The target was a head-tail connector protein from Niameybacter massiliensis, possibly a single domain of it: MKEVKTVEDHEAEIKAYLKEHLKVEDDEDDHIITLQMKAGFAYLKNAGVKVESVKRDADNYELYKLAVFMIVGSWYENRSTVITGTISKELEHSLTSIIIQLKNVSAEVV

The starting binder was an antibody Fv: VH: QVQLQESGPGLVKPSQTLSLTCSFSGFSLSTNGMAVGWIRQPSGKGLEWLAHIYSRDRKYYNPSLKSRLTISKDTSKNQVSLKITSVTAADTAVYFCARSSNWLHQFSDWGQGTLVTVSS VL: DIQMTQSTSSLSASVGDRVTITCRASQDVGFFLSWYQQKPGKAVKLLIYYAFILQSGVPSRFSGSGSGTDYTLTISSLQQEDFATYFCLQGYSSSWTFGQGTKLEIK

In silico complex, binder last:
Amino acid sequence: MKEVKTVEDHEAEIKAYLKEHLKVEDDEDDHIITLQMKAGFAYLKNAGVKVESVKRDADNYELYKLAVFMIVGSWYENRSTVITGTISKELEHSLTSIIIQLKNVSAEVV
Amino acid sequence: QVQLQESGPGLVKPSQTLSLTCSFSGFSLSTNGMAVGWIRQPSGKGLEWLAHIYSRDRKYYNPSLKSRLTISKDTSKNQVSLKITSVTAADTAVYFCARSSNWLHQFSDWGQGTLVTVSS
Amino acid sequence: DIQMTQSTSSLSASVGDRVTITCRASQDVGFFLSWYQQKPGKAVKLLIYYAFILQSGVPSRFSGSGSGTDYTLTISSLQQEDFATYFCLQGYSSSWTFGQGTKLEIK
């Protein structure tokens, strides 16, 4: 079981994860990815996901990172609200399901 | 509709260069994050990933074959090409091209495949 | 390289059976795992991506599960058209790796 130790460690870890898996080379889109990553954190927080609860369990934290990746990837690749085919619809449904799971873990903190 | 079609020489002699072309429609490599990859399958065997190329020209190669592979794209023609140098009988396979993206990490749409035989 | 192992190369089953096909990674692949169906004379078809998300147009009897290094494709009630070869793929690392395949045959 692994916990992210600081805000800076958490952001740095997720930014590296995003850049690696979005296949970003160099610092070309670094500013945009940082803005979208922070917006993704806010999106999940406003949806009821508490990162401190989620990161207590490695599997839940991996699912959190995937959720941020799905959000940022959608914004990074599609700079409009237009649906880009059936894959986008399936991703939206699945993102909603992931958020519900992460909210349930966050709600355990009374 | 997404469609991809492979074209190749059918028969190649040992030591020559194998050249393959993927022609596709229903998507564009001008779309950021879009990718096309190559996979092969020797008769009666499994699938082997060879390479893929992204819209921003970033390229990934199977490390066991990297010295022999070259992938390239022509965005305006909706084509992706693969070259394999110094072929042997071990390169005899059905060759597929397939669509991917940098955020889905999978092959969503595949061509039907083209058989390439390496024989004297 | 991340090695992907499908320990069962061939599996016999009857229509109506629940079938489970497994795939093991040599290291954590972070849900970047997809499942494919291959039939002779047909294009390869994506079934599952992100380990558990059903591709559009794929019947709901297909499902995916797992995390870390261990992943499973399940067919809840096998149909005649489901007899095929099934492959997993990891898309986590810079070099992507297929499992060896599991051929599902009629009993």

The site was mostly helical. Target Leu63, Leu66, Phe69, Met70 and Ile98 offered hydrophobic surface, alongside Tyr17, His21, the acidic Asp59, Glu62 and Glu77, and a loop carrying Lys23 and Glu25. Initially the light chain covered much of the hydrophobic part, while the heavy chain reached the loop and Glu77.

Below, H: and L: mark heavy- and light-chain residues, numbered sequentially along each chain, and unprefixed residues belong to the target. All structures and binding outcomes were computed by a model, not measured. Each design was built on, and compared with, the best design so far.

The first design combined L:Phe31Tyr, L:Phe32Tyr and L:Ser56Asp, and predicted affinity decreased sharply. The model could not place the antibody reliably, so the new contacts were unknown. In CDR-L1, L:Phe31 had rested on Glu62, Leu63 and Leu66, and L:Phe32 on Tyr17, His21 and Phe69. Burying a hydroxyl without a partner is costly, as might be bringing aspartate near Glu90, but no single cause could be identified.

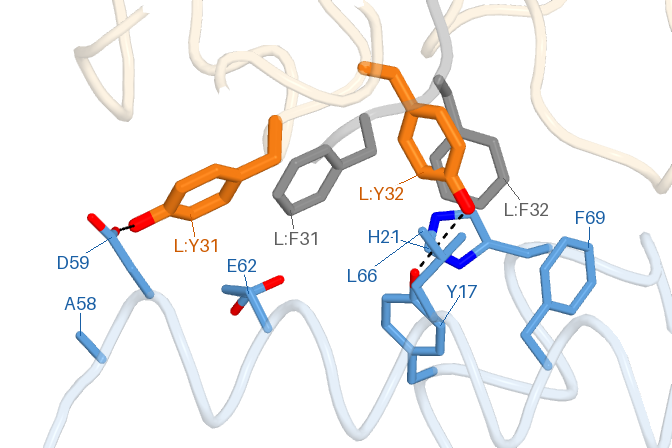
L:Phe31Tyr and L:Phe32Tyr near Tyr17, His21, Glu62, Leu66 and Phe69, with old side chains gray, new ones orange and target residues blue. The close-ups each come from a single predicted structure, whose polar contacts are dashed; the discussion ignores those that don't recur across predictions.

L:Phe31Val with L:Tyr49Trp came out behind in the prediction. Of the ring's former partners, the small valine reached only Leu66. The framework tryptophan gained packing on Ser94, but the pose shifted and L:Phe52 left Ile98. Reduced coverage of the hydrophobic surface may have outweighed the gains.

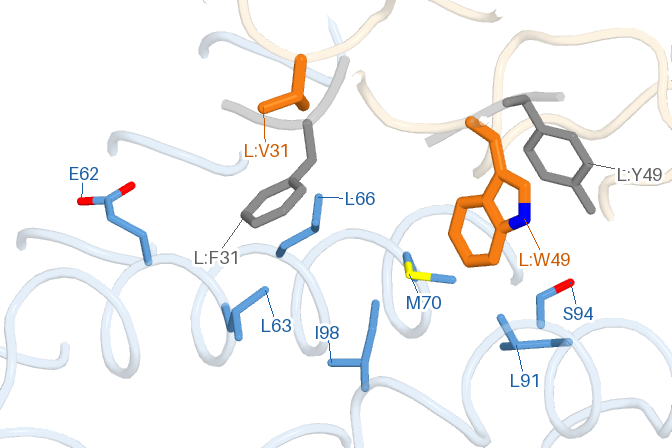
L:Phe31Val and L:Tyr49Trp with Glu62, Leu63, Leu66 and Ser94.

The calculation disfavored H:Arg58Ser, L:Ser56His and L:Tyr92Gln together. In CDR-H2, H:Arg58 had lain against Lys23 and formed a salt bridge with Glu25, which serine only grazed. Glutamine lost the tyrosine's packing on His21, H:Tyr60 came off Lys23, and the histidine found no steady partner. The loop and His21 both appeared less well held.

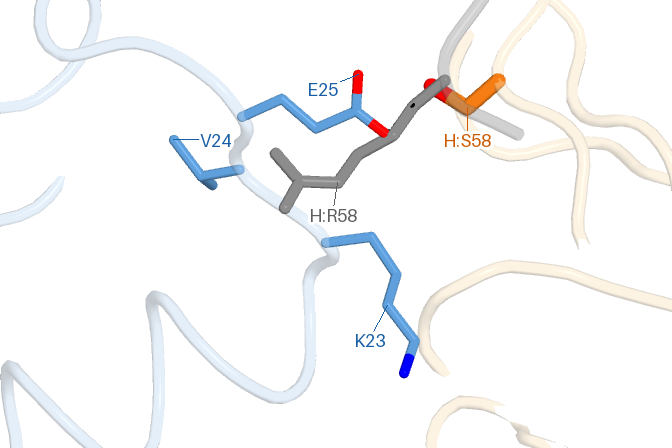
H:Arg58Ser beside Lys23, Val24 and Glu25.

With H:Trp103Asn and L:Phe52Leu, predicted binding improved. The CDR-H3 tryptophan had covered Phe69, Gly73 and Ser74, whereas asparagine packed only on Gly73. The leucine brushed Leu63 and no longer reached Ile98, while neighboring L:Ile53 gained Met70. These mostly reduced contacts did not explain the gain, though smaller side chains may have eased the fit. Both substitutions were carried forward.

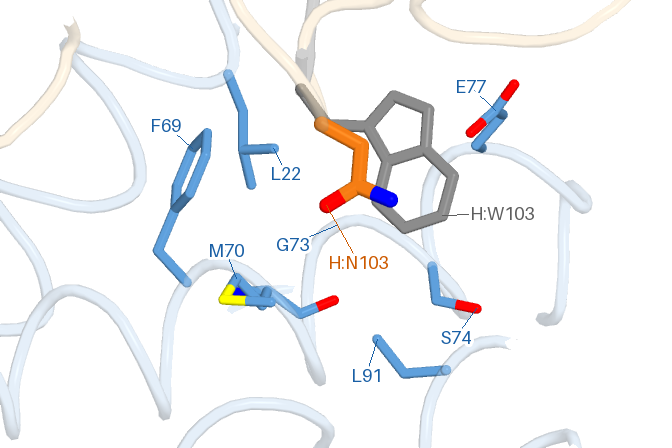
H:Trp103Asn among Phe69, Gly73, Ser74 and Glu77.

Adding H:Asp57Arg and L:Tyr92Trp increased predicted affinity, and this became the best design so far. In CDR-L3, tryptophan spanned Tyr17 and His21, where tyrosine had met only His21, although L:Phe32 gave up Tyr17. The broader ring plausibly suited this aromatic pair. Neither residue at H:57 touched the target steadily, but the charge reversal could have helped near an acidic protein.

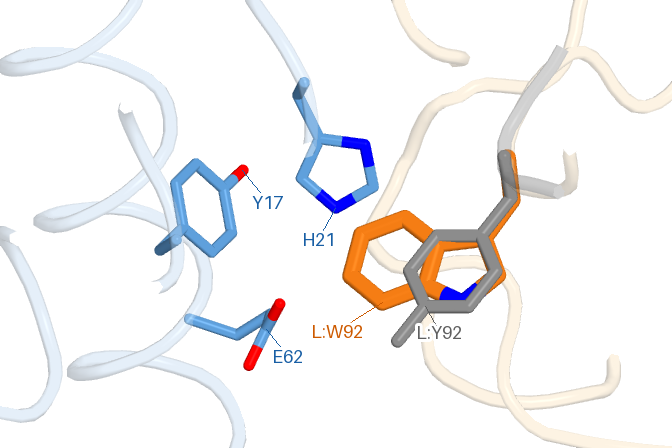
L:Tyr92Trp with Tyr17, His21 and Glu62.

The design carrying H:Tyr60Ser, H:Asn102Gly and H:Asn103Phe ranked lower. In the best design so far, H:Asn103 now lay against Phe69 and Glu77 and hydrogen-bonded to the latter. Phenylalanine added Gly73 and Ser74 and bonded to Glu77 through its backbone. However, serine lost the tyrosine's packing on Lys23, and glycine, with only faint contacts, may have loosened CDR-H3.

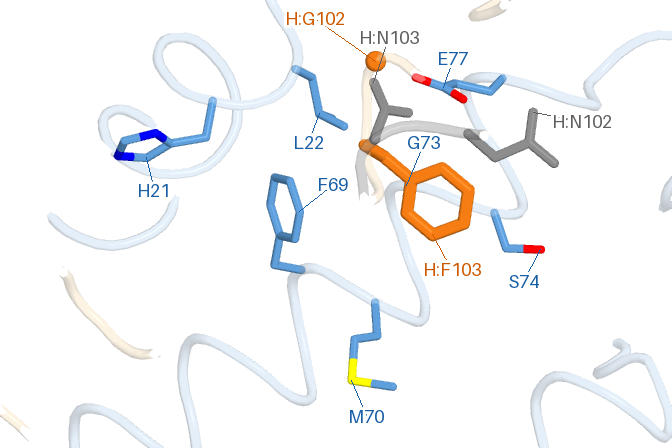
H:Asn102Gly and H:Asn103Phe near His21, Phe69, Gly73, Ser74 and Glu77.

Pairing H:Asn103Trp with L:Phe32Leu greatly reduced predicted binding. Tryptophan lost the Glu77 hydrogen bond and only skimmed Phe69 and Gly73. L:Phe32 had bridged His21, Leu66 and Phe69, but leucine retained just His21. Both changes therefore weakened contact with Phe69, a possible reason for the large drop.

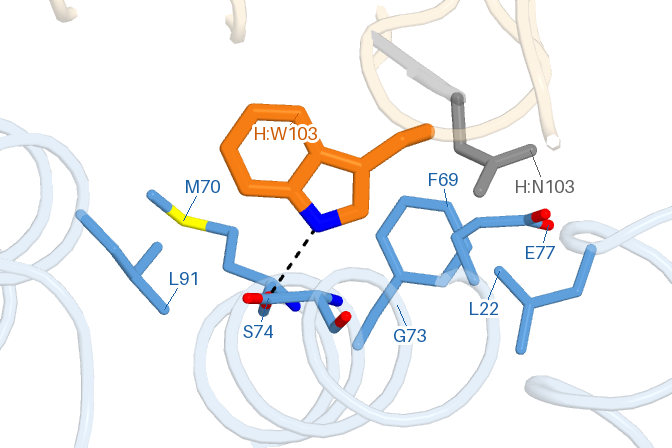
H:Asn103Trp near Phe69, Gly73 and Glu77.

H:Asn103Tyr, H:His105Asn and L:Trp92Tyr were disfavored by the calculation. H:His105 had packed on His21 and Phe69 and hydrogen-bonded to the His21 backbone, none of which asparagine maintained. H:Tyr103 sat on Gly73 and Ser74 instead of Phe69 and Glu77, L:Tyr92 missed Tyr17, and the Glu25 salt bridge disappeared. A new bond from H:Asn32 to Asn78 apparently could not offset these losses.

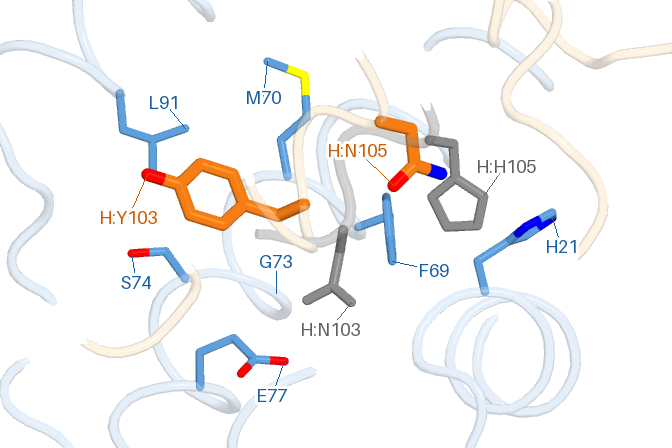
H:Asn103Tyr and H:His105Asn with His21, Phe69, Gly73, Ser74 and Glu77.

Predicted binding was essentially unchanged by H:Asn32Gly with H:Asn103Trp, so neither was kept. Both asparagines' hydrogen bonds to Glu77 were lost, but tryptophan preserved packing on Phe69 and Glu77, and L:Phe32 regained Tyr17. Since tryptophan was tolerated here, L:Phe32Leu became the likelier cause of the earlier large drop.

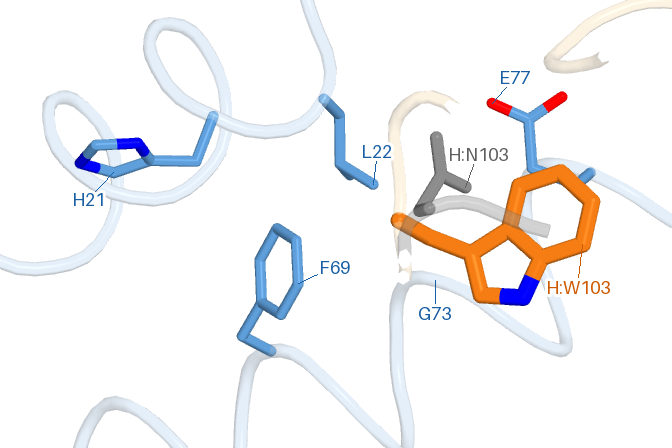
H:Asn103Trp beside His21, Phe69, Gly73 and Glu77.

H:Asn103Asp with L:Ile53Phe fell far behind in the prediction. Aspartate resembles asparagine in shape, but it is negative and its side chain cannot normally donate a hydrogen bond. It left Glu77 and Phe69 for Gly73, consistent with repulsion from the glutamate. In CDR-L2, phenylalanine kept the isoleucine's contacts with Ser94 and Ile98 but lost Met70, which may also have mattered.

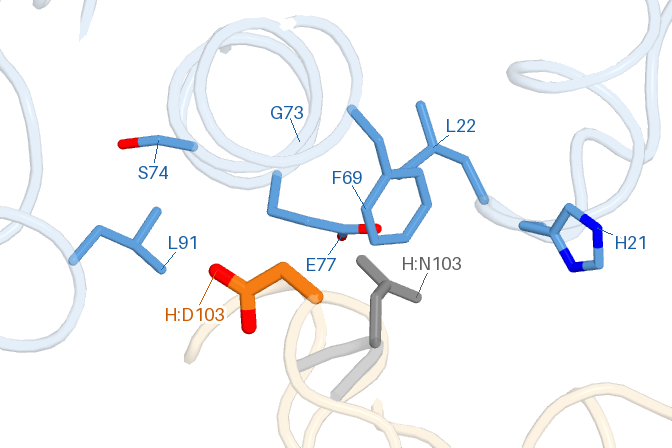
H:Asn103Asp near Phe69, Gly73 and Glu77.

A design with H:Arg56Asn, H:Tyr60Leu and L:Phe31Tyr ranked about level and was not retained. Asparagine removed a positive charge near Arg79 and bonded to the Lys23 backbone. L:Tyr31 kept the ring's packing on Glu62, Leu63 and Leu66 and added a hydrogen bond to the Asp59 backbone. Perhaps offsetting these gains, leucine hardly reached Lys23 and H:Asn103 lost packing on Glu77.

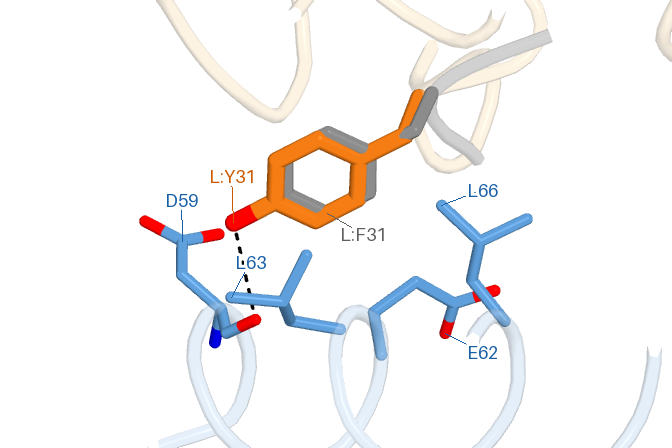
L:Phe31Tyr with Asp59, Glu62, Leu63 and Leu66.

After L:Tyr50Asp and L:Ile53Met, predicted affinity decreased steeply, and no dependable pose emerged. L:Tyr50 had covered Leu66, Phe69 and Met70, with L:Ile53 continuing across Met70, Ser94 and Ile98. A short, charged side chain against such nonpolar surface would shed water with little compensation. That made aspartate the stronger suspect, although methionine was not tested separately.

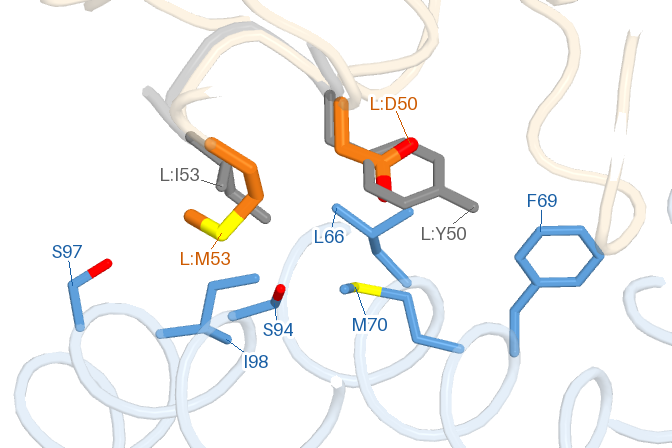
L:Tyr50Asp and L:Ile53Met by Leu66, Phe69, Met70, Ser94 and Ile98.

H:Gly33Asn and H:Asn102Tyr left predicted binding about the same and were set aside. Both original residues had only grazed Glu77, and both replacements packed on it. H:Asn33 also bonded to the Leu22 backbone and, through its own backbone, to Glu77, while H:Asn32 lost its bond there. Extra contact around this glutamate brought no evident net benefit.

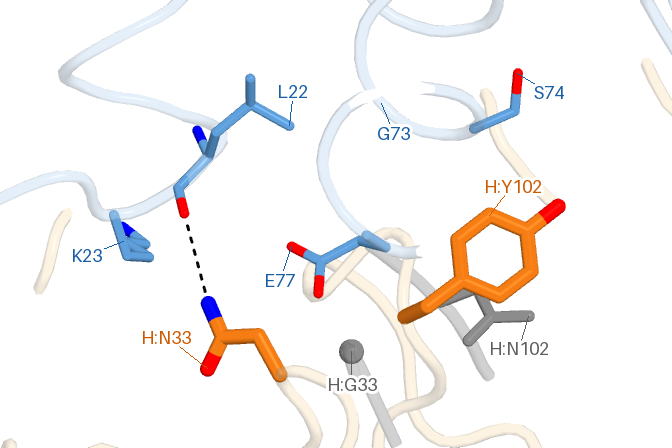
H:Gly33Asn and H:Asn102Tyr near Leu22, Lys23 and Glu77.

The calculation showed no clear preference when H:Asn102Ala, H:Asn103Trp and L:Phe31Tyr were combined, and the best design so far stood. Alanine packed on Glu77, while tryptophan met Gly73 and Glu77 but lacked the asparagine's hydrogen bond and Phe69 contact. L:Tyr31 again bonded to the Asp59 backbone. Gains and losses may simply have cancelled.

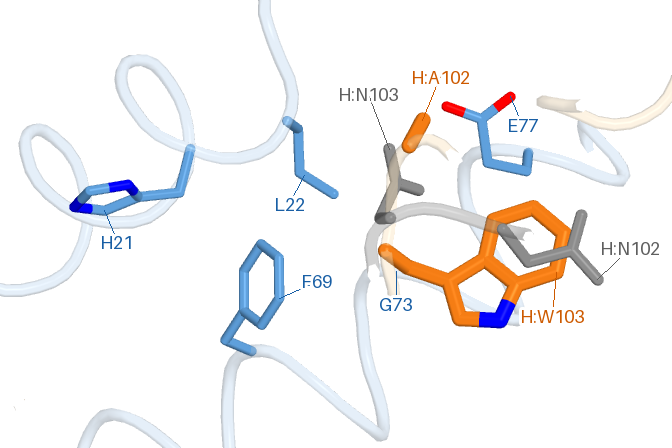
H:Asn102Ala and H:Asn103Trp with Phe69, Gly73 and Glu77.

H:Arg58Glu, L:Gly30Ala and L:Tyr49Asp together ranked much lower. The arginine's salt bridge with Glu25 became a close approach of like charges, and its bond to the Lys23 backbone vanished. Aspartate lost the tyrosine's hydrogen bond to Ser94, while alanine, like glycine, made only slight contact. Repulsion at the loop was a plausible contributor.

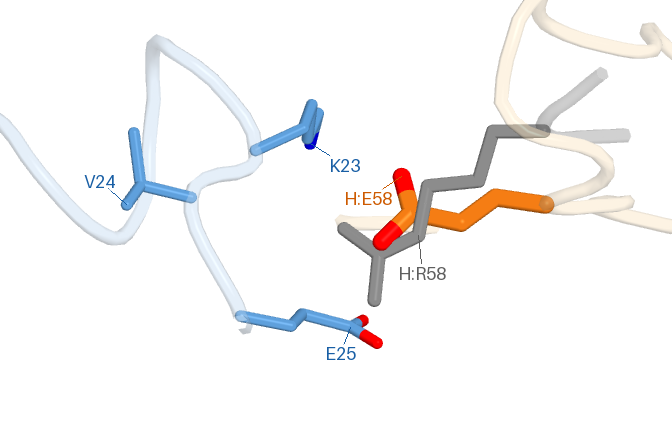
H:Arg58Glu next to Lys23, Val24 and Glu25.

Predicted binding was severely reduced by H:His105Tyr, L:Tyr50Asp and L:Trp92Leu, and the model found no trustworthy placement. The replaced residues had together covered Tyr17, His21, Leu66, Phe69 and Met70. As before, a design with L:Asp50 lacked a reliable pose, though altering both residues beside His21 could also have been responsible.

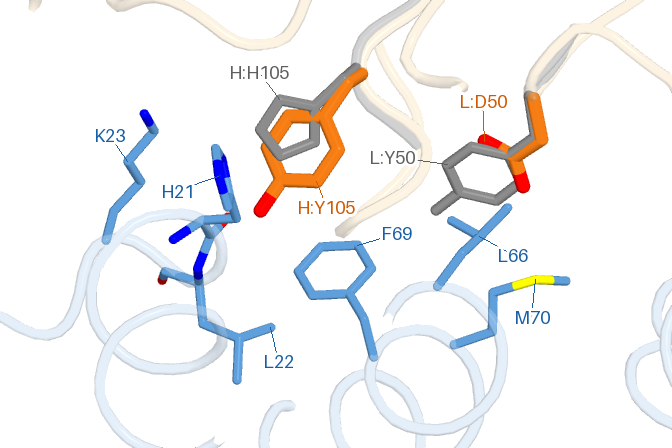
H:His105Tyr and L:Tyr50Asp, laid onto the earlier design's pose, near His21, Leu66, Phe69 and Met70.

L:Phe31Tyr, L:Tyr49Gln and L:Trp96Leu came out ahead in the prediction and were all carried forward. L:Tyr31 again added the Asp59 backbone bond while preserving its packing. Glutamine only brushed Ser94, L:96 had no steady target contact before or after, and H:Arg58 lost its salt bridge. Because L:Tyr31 had also appeared in designs that ranked level or lower, it could not take sole credit. The other substitutions may have acted indirectly.

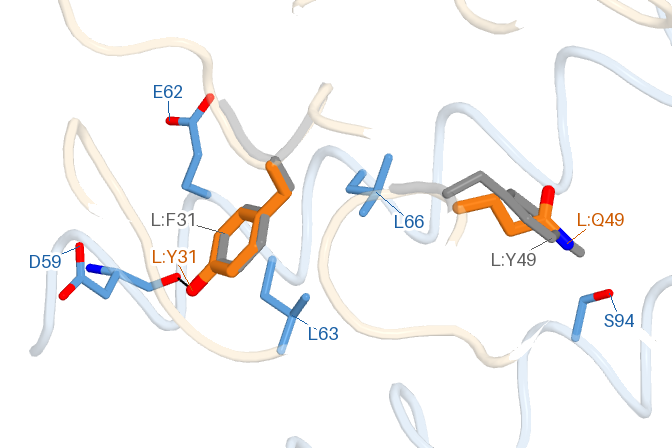
L:Phe31Tyr and L:Tyr49Gln with Asp59, Glu62, Leu63, Leu66 and Ser94.

With H:Leu104Met and L:Tyr31Met, predicted affinity decreased greatly. H:Met104 packed on Lys23 just as leucine had, but L:Met31 kept only Leu63, losing Asp59, Glu62 and Leu66. L:Phe32 also left Leu66, and L:Ser67 lost its hydrogen bond and packing with Asp59. The Glu25 salt bridge returned without rescuing the design, suggesting that the ring at L:31 mattered more.

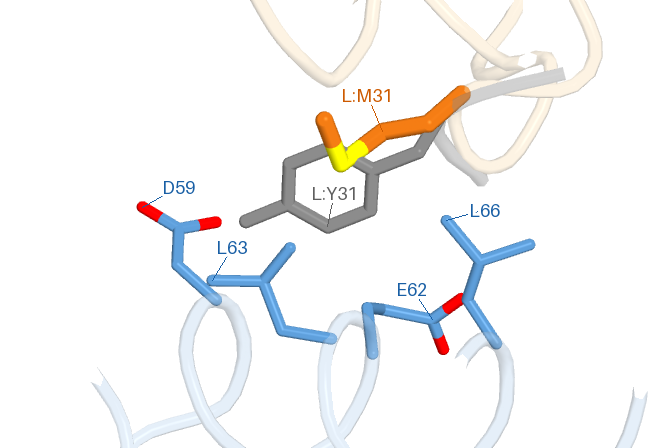
L:Tyr31Met beside Asp59, Glu62, Leu63 and Leu66.

The best design overall carried H:Asp57Arg, H:Trp103Asn, L:Phe31Tyr, L:Tyr49Gln, L:Phe52Leu, L:Tyr92Trp and L:Trp96Leu. It ranked far above the start in predicted binding, with a confidently modelled interface: VH: QVQLQESGPGLVKPSQTLSLTCSFSGFSLSTNGMAVGWIRQPSGKGLEWLAHIYSRRRKYYNPSLKSRLTISKDTSKNQVSLKITSVTAADTAVYFCARSSNNLHQFSDWGQGTLVTVSS VL: DIQMTQSTSSLSASVGDRVTITCRASQDVGYFLSWYQQKPGKAVKLLIQYALILQSGVPSRFSGSGSGTDYTLTISSLQQEDFATYFCLQGWSSSLTFGQGTKLEIK

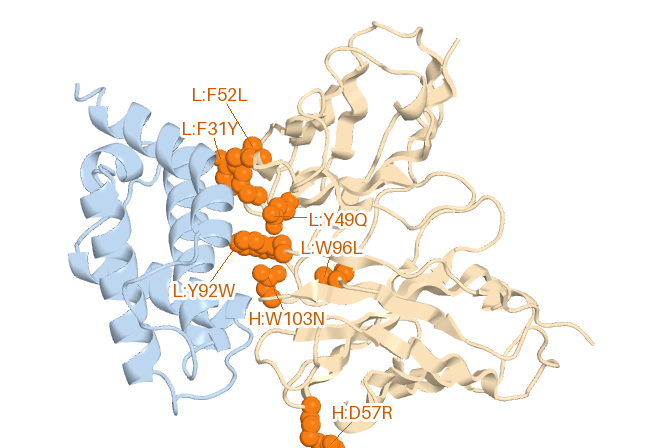
The whole final complex, with the target pale blue, the binder pale orange and side chains differing from the start as orange spheres.

Because substitutions always came in groups, the preferences at single positions remained inferences. The predictions favored aromatic coverage of the helical surface: tyrosine or phenylalanine at L:31 over Glu62, Leu63 and Leu66, phenylalanine at L:32 between His21 and Phe69, and tyrosine at L:50 over Leu66, Phe69 and Met70. Isoleucine at L:53 extended this to Ile98. Around His21, they favored tryptophan at L:92, which also reached Tyr17, and histidine at H:105, which combined packing with a backbone hydrogen bond.

At the edges, the favored design used hydrogen bonds from L:Tyr31 and L:Ser67 to Asp59, from H:Asn32 to the Glu77 backbone, and from H:Arg58 to the Leu22 and Lys23 backbone, with H:Tyr60 and H:Leu104 packing on Lys23. It did without the Glu25 salt bridge, and H:103 needed no large ring. The predictions argued against nonaromatic replacements at L:31, L:32 and L:92, and against acidic side chains facing Glu25 (H:58), Glu77 (H:103) or the hydrophobic patch (L:50).